Designing a minibinder for the putative enoyl-CoA hydratase EchA8

The site on this bacterial protein, the putative enoyl-CoA hydratase EchA8, posed a problem in both hydrogen bonding and shape. It presented strand backbone in need of polar partners, right beside a largely nonpolar surface formed by helices and a tryptophan-bearing loop. A binder had to satisfy the one while covering the other. Every structure and outcome here is an in silico prediction, and none was measured.

Target sequence: MIESMEKPSIATLFGYCLGGGLELPLACHFRLAADTGASIGLPEVELGVVPAWGGTARLTRCVGRNHALDLMLRARKIDGHEALKIGLVHSVHPLAQLKAAANALARELAAMPPLAVAGILRCVVGAGAASLQDALAEERRAVLRCAGTREQQEGFAAFLAKRKPVFAGG

Starting binder, 71 residues: MRVRRLRIRLSPDISLAVYAYPNGEVYAVVEGDDGEEVSPLDALVEFDPDRGLLLVRFSDGSRAEILVVPQ

Structure prediction before any mutation:
Amino acid sequence: MIESMEKPSIATLFGYCLGGGLELPLACHFRLAADTGASIGLPEVELGVVPAWGGTARLTRCVGRNHALDLMLRARKIDGHEALKIGLVHSVHPLAQLKAAANALARELAAMPPLAVAGILRCVVGAGAASLQDALAEERRAVLRCAGTREQQEGFAAFLAKRKPVFAGG
Amino acid sequence: MRVRRLRIRLSPDISLAVYAYPNGEVYAVVEGDDGEEVSPLDALVEFDPDRGLLLVRFSDGSRAEILVVPQ
């Protein structure tokens, strides 16, 4: 099953990113935005409803209580520069370069060891909802899944030889 | 026979799932935690499995574009 392995996900935000158009990116690991021209928000309050696809929880975890309340209760629509300032997105780019920036990040992540990547994603995404003890237990499981793997052996060998490691993807 | 290409957890009991048929047709559905379809998605969905690229366009003009990194 494709979803049984955690893989990095990168959302690009340009044009209208409202309601579900922001909630889907909020479920991703990375968000990159156009520096101008994007309209980003969760304006569902203007329809008499709340965001139904996890936006209340994920926006708050992403930008903090103060910014989340400001965006959702006032139905604000912000551009990429403000989204960067409040921590909603990882970076901003001119629209013409946005897809190239996302593809460059994807290639960088794809070159990383997949078990370590999956472990870090699970630990980071899960840390906000777990006790410290449970979060550290998940970290231990992620460490053990990497032990004895081809990727661990390559990483240590490359380090000792003072060269760049080459992870074969799996 | 369809294949689930992608699943995005939206809430504890709701996910967005993207399926592809052998003929290349793609559709998205909102489904429950056991894979039961909860409601059809009122959106246009394009998915390129070779690039891991998902584009969702909603009827209100909003959009989401998501790249899933292969490992």

In the starting model, the binder's last strand ran along the target, making backbone hydrogen bonds from P8 to Y16. Side chains from several binder strands gathered around target L24 and W53. Each candidate was built from, and compared with, the best design so far, called the template.

1. R9->K/F58->Y. Binder R9 made a backbone hydrogen bond to target R58, while binder F58 lay against target G20, G21, L24 and W53. The pair was predicted to diminish binding. K9 preserved the backbone bond. Y58 stayed beside the glycines and hydrogen bonded to the backbone of G20, but lost L24 and W53. Accommodating the hydroxyl may have drawn the ring off its hydrophobic partners, although the two changes were not tested separately.

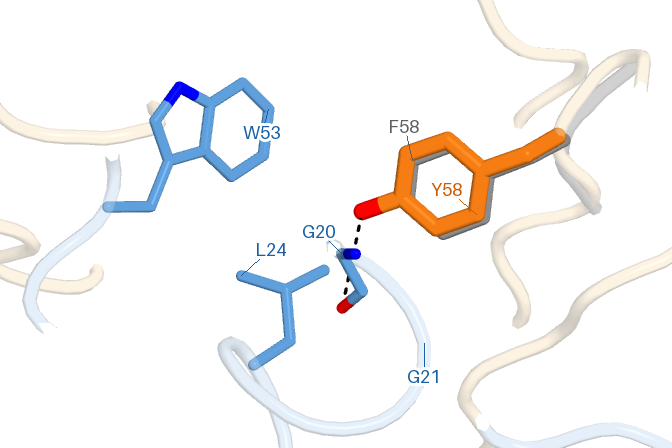
F58->Y beside target G20, G21, L24 and W53, with the old side chain in gray, the new one in orange and target residues in blue. Only one of the repeated predictions is pictured each time, with dashes for its possible hydrogen bonds; the description keeps to bonds found in a majority of the models.

2. R9->M/L67->F. Alongside R9, this candidate altered L67 in the binder's last strand, which paired with the backbone of target I10 and touched helical A106. It was expected to reduce affinity. Both positions kept their backbone bonds, but F67 left A106 for target T12, K99 and A102. The ring may have been too bulky for the space leucine occupied between strand and helix, though M9 could have contributed.

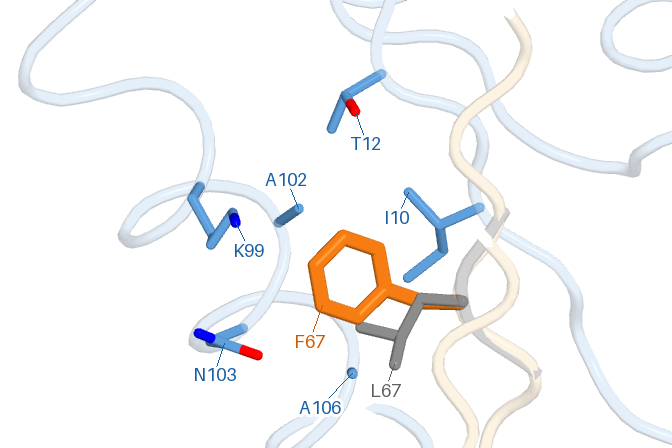
L67->F among target I10, T12, K99, A102, N103 and A106.

3. L10->A. Binder L10, in the first strand, rested against target W53 and made a backbone hydrogen bond to target R58. Shortening it was predicted to destabilize the complex severely. A10 still reached W53, but its backbone now bonded to target G54 instead, and binder Q71 lost its contacts with target P8 and L109. A methyl group probably buried too little of the tryptophan to hold the binder in the same position.

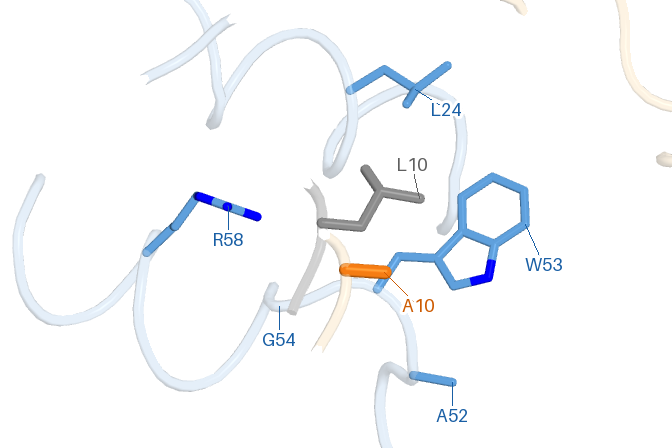
L10->A near target L24, A52, W53, G54 and R58.

4. R5->G/G61->M. Both binder positions were peripheral, with R5 in the first strand grazing target I2 and G61 in the last grazing target Y16. Predicted binding was essentially unchanged. The replacements made equally faint contacts, and binder S62 gained a hydrogen bond to the Y16 backbone. Neither side chain seemed to bury enough surface to matter, and the starting design remained the template.

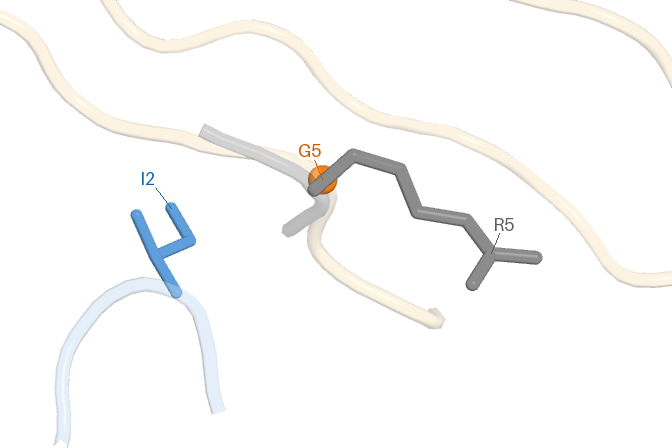
R5->G near target I2.

5. R63->M/I66->V. In the binder's last strand, R63 leaned on target F14 and paired with the Y16 backbone, while I66 touched target L24 and C28. These changes were expected neither to help nor to hurt, and were not kept. M63 reproduced the arginine's contacts, suggesting that F14 needed a stretch of hydrocarbon more than a charge. V66 retained C28 but no longer reached L24, a loss that was either minor or offset by M63.

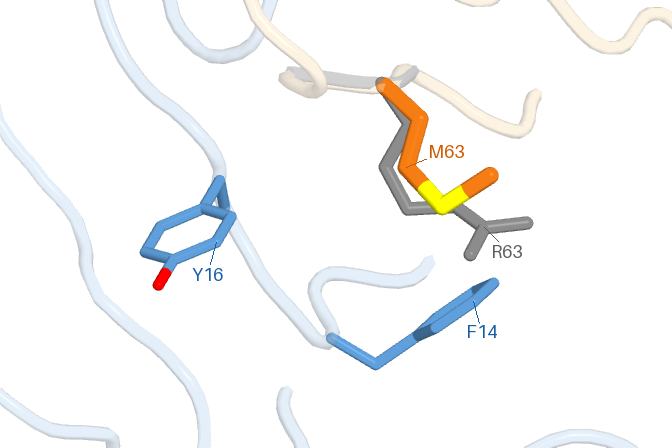
R63->M beside target F14 and Y16.

6. F58->L/G61->L. This candidate replaced the binder ring that spanned target G20, G21, L24 and W53, together with the glycine near target Y16. It was expected to reduce affinity sharply. The model could not place the binder reliably, so there were no new contacts to interpret. Since position 61 had accepted methionine, suspicion fell on the loss of F58, whose flat face plausibly suited the glycines' exposed backbone. A clash from the branched L61 could not be excluded.

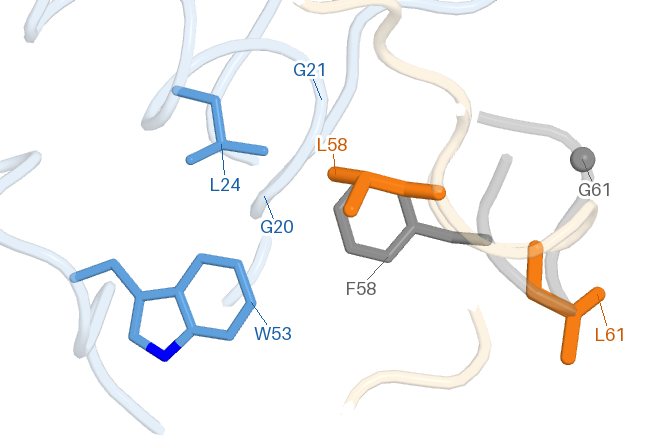
F58->L/G61->L laid onto the template's pose, with target G20, G21, L24 and W53.

7. R5->N. The binder arginine that brushed target I2 became a shorter, neutral amide. Expected affinity stayed about where it was. N5 made contact with target M1, but a chain terminus is often mobile and probably offered little to grip. The template stood.

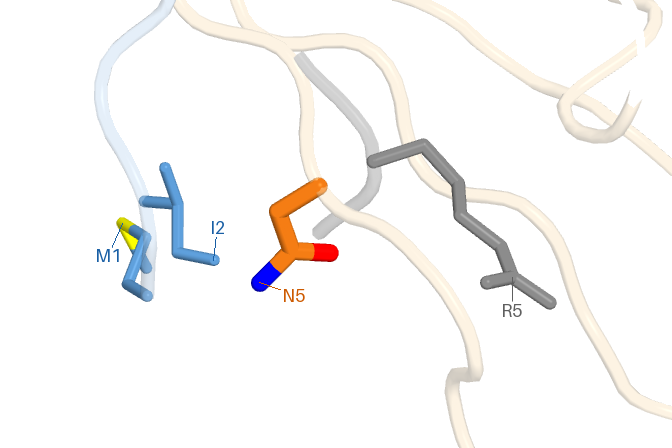
R5->N near target M1 and I2.

8. S11->K. Binder S11, just after L10 in the first strand, had no consistent contact with the target. Lysine here was predicted to boost binding. K11 hydrogen bonded to the backbone of target A52 and lay against W53. Its length likely let it reach a loop that serine could not, with an amino group suited to a backbone carbonyl and methylenes suited to the indole. This candidate became the template.

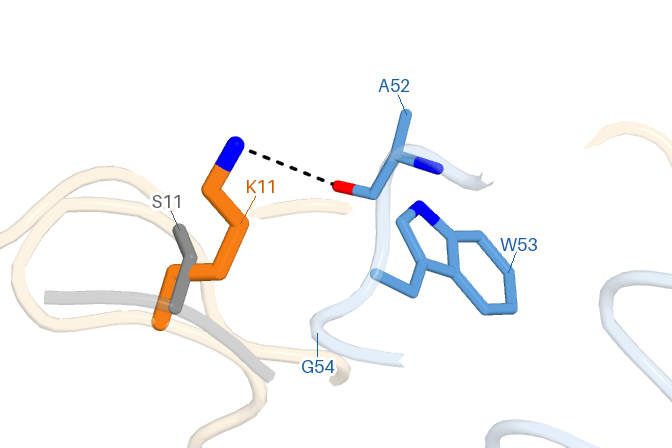
S11->K beside target A52, W53 and G54.

9. L67->E/V69->Y. Binder L67 touched target A106 and paired with the I10 backbone. Binder V69 paired with the backbone of target P8 and nestled among P8, I10, A106, L109 and A110. Together the changes were predicted to destabilize the complex greatly, and no dependable binding arrangement emerged. Glutamate would have put a charge against nonpolar surface, and tyrosine a large ring into a valine-sized space. Either might have been enough.

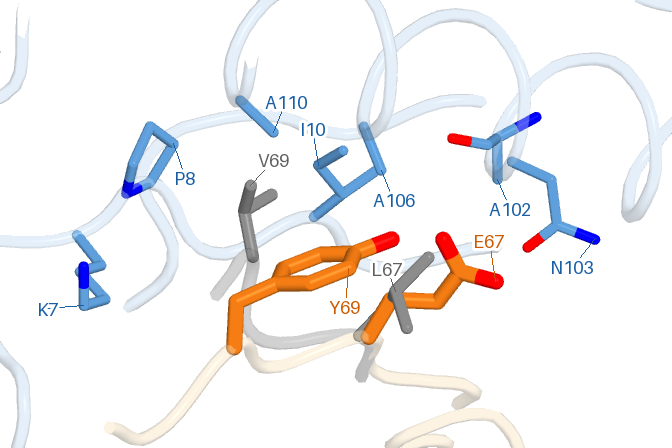
L67->E/V69->Y with target K7, P8, I10, A102, N103, A106 and A110.

10. S39->E/R63->I. S39 sat in a binder loop without a lasting target contact, and R63 lay against target F14 while pairing with Y16. The combination was expected to enhance affinity and became the template. E39 hydrogen bonded to target W53, presumably at the indole NH, and I63 kept the arginine's contacts. Elsewhere, binder L67 gained target N103, while binder K11, S62 and Q71 lost touch with W53, L18 and L109 at the side chain or backbone contacts each had made there. The new bond may have helped, as may isoleucine's preference for strands, but neither change was isolated.

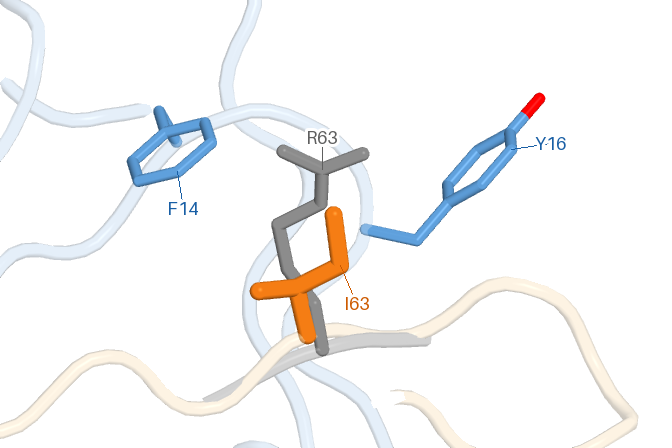
R63->I beside target F14 and Y16.

11. L10->Q. The binder leucine against target W53 was exchanged for a polar residue of similar size. This was predicted to diminish binding drastically. Q10 kept the W53 contact and the backbone bond to target R58, yet the hydrogen bonds from binder K11 to A52 and from binder E39 to W53 both disappeared. Taken with the alanine result, this suggested that the position needed both bulk and hydrophobicity to seat the binder against this loop.

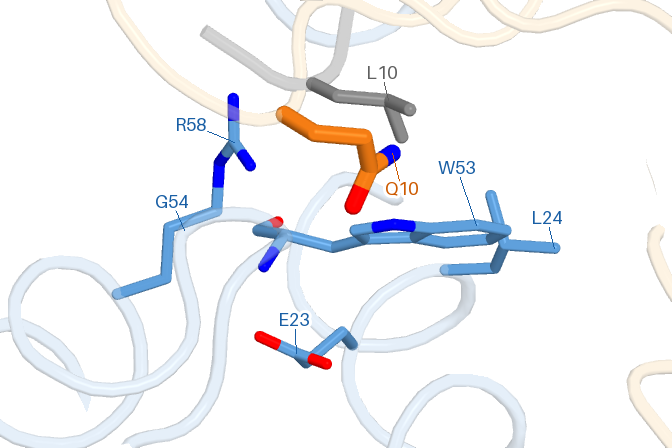
L10->Q among target E23, L24, W53, G54 and R58.

12. R51->A. Binder R51 lay in a loop that did not engage the target. Removing its side chain made no appreciable difference to predicted affinity. A51 was likewise out of contact, as would suit a position away from the interface, and the change was not adopted.

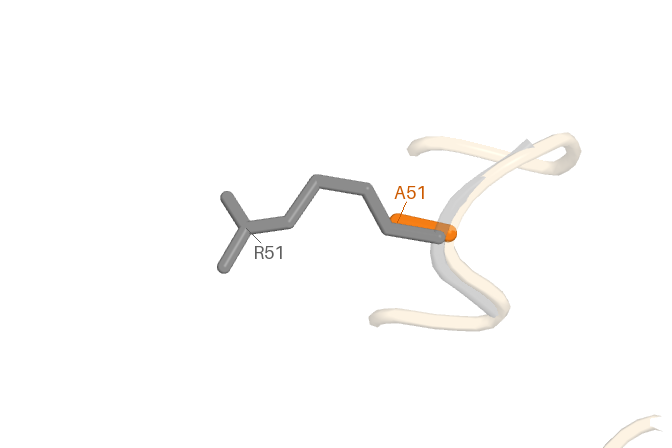
R51->A, with no target residue close enough to be drawn.

13. R9->P. Binder R9 contributed its backbone hydrogen bond to target R58. Proline was predicted to leave binding much the same. The bond survived, presumably through the carbonyl since proline has no amide hydrogen. P9 also touched target M5 and binder I66 gained target A11, without evident benefit. The arginine side chain thus looked dispensable, which pointed further toward F58->Y and L67->F as the liabilities in the first two candidates. The template kept R9.

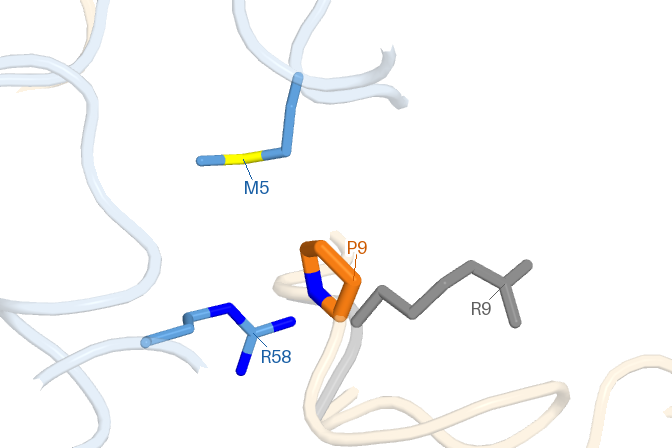
R9->P near target M5 and R58.

14. R9->P/S59->P. The same change at binder R9 was combined with one at S59, a loop residue next to F58 with no regular target partner. The complex was predicted to be about as stable as the template's. P9 again touched target M5 and bonded to target R58, while P59 stayed clear of the target. The loop apparently tolerated the added rigidity without profiting from it, and neither proline was carried forward.

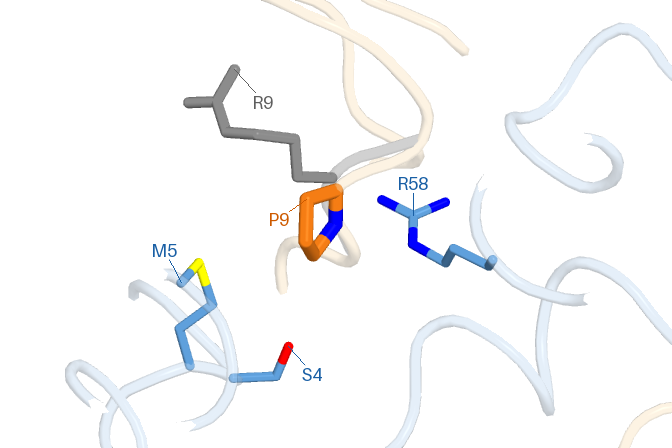
R9->P with target S4, M5 and R58.

15. R5->K/V69->I. In this template, binder R5 only skimmed target E3, while V69 sat among target P8, I10, A106, L109 and A110. These conservative changes were expected to hurt. K5 remained marginal, near target M1 and I2. I69 kept its backbone bond to P8 but lost L109, and its binder neighbors L67 and V68 lost target N103 and K7. Because position 5 had tolerated glycine and asparagine, the likelier cause was isoleucine's extra carbon easing the end of the strand away from the target.

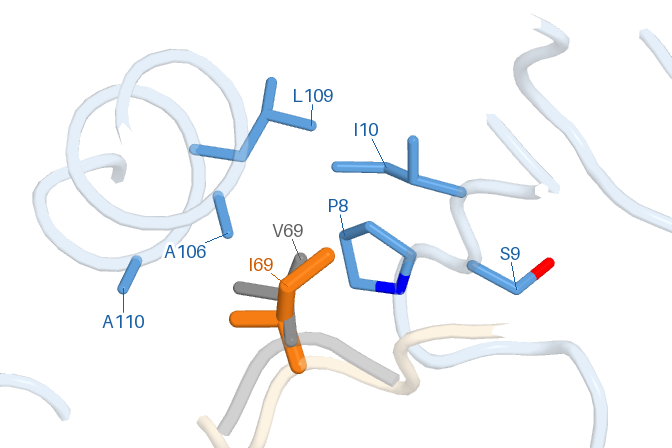
V69->I among target P8, S9, I10, A106, L109 and A110.

The best design was candidate 10, carrying S11->K/S39->E/R63->I. It was predicted to bind better than the starting design, with a confidently modelled interface.

Final binder: MRVRRLRIRLKPDISLAVYAYPNGEVYAVVEGDDGEEVEPLDALVEFDPDRGLLLVRFSDGSIAEILVVPQ

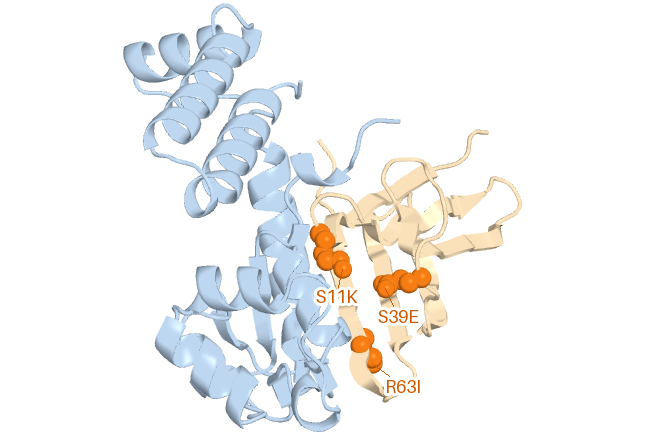
The whole final complex, with the target in pale blue, the binder in pale orange and the side chains that differ from the start as orange spheres.

For this target, the predictions favored a binder strand whose positions 63, 65, 67 and 69 paired with the backbone of target Y16, T12, I10 and P8, supported by a salt bridge from binder E65 to target K99. Around target L24 and W53 they favored hydrophobic cover, most clearly leucine at binder position 10 and probably phenylalanine at 58. Along the helix bearing target A106 they favored modest aliphatic residues, leucine at 67 and valine at 69.

The predicted gains came with long polar side chains reaching the target's A52–W53 loop: lysine at binder position 11 and, jointly with isoleucine at 63, glutamate at 39. Binder positions 5, 9, 51 and 59 appeared permissive. The predictions argued against a small or polar residue at 10 and, less firmly because those changes came in pairs, against replacing F58, putting a ring or an acid at 67, or enlarging V69.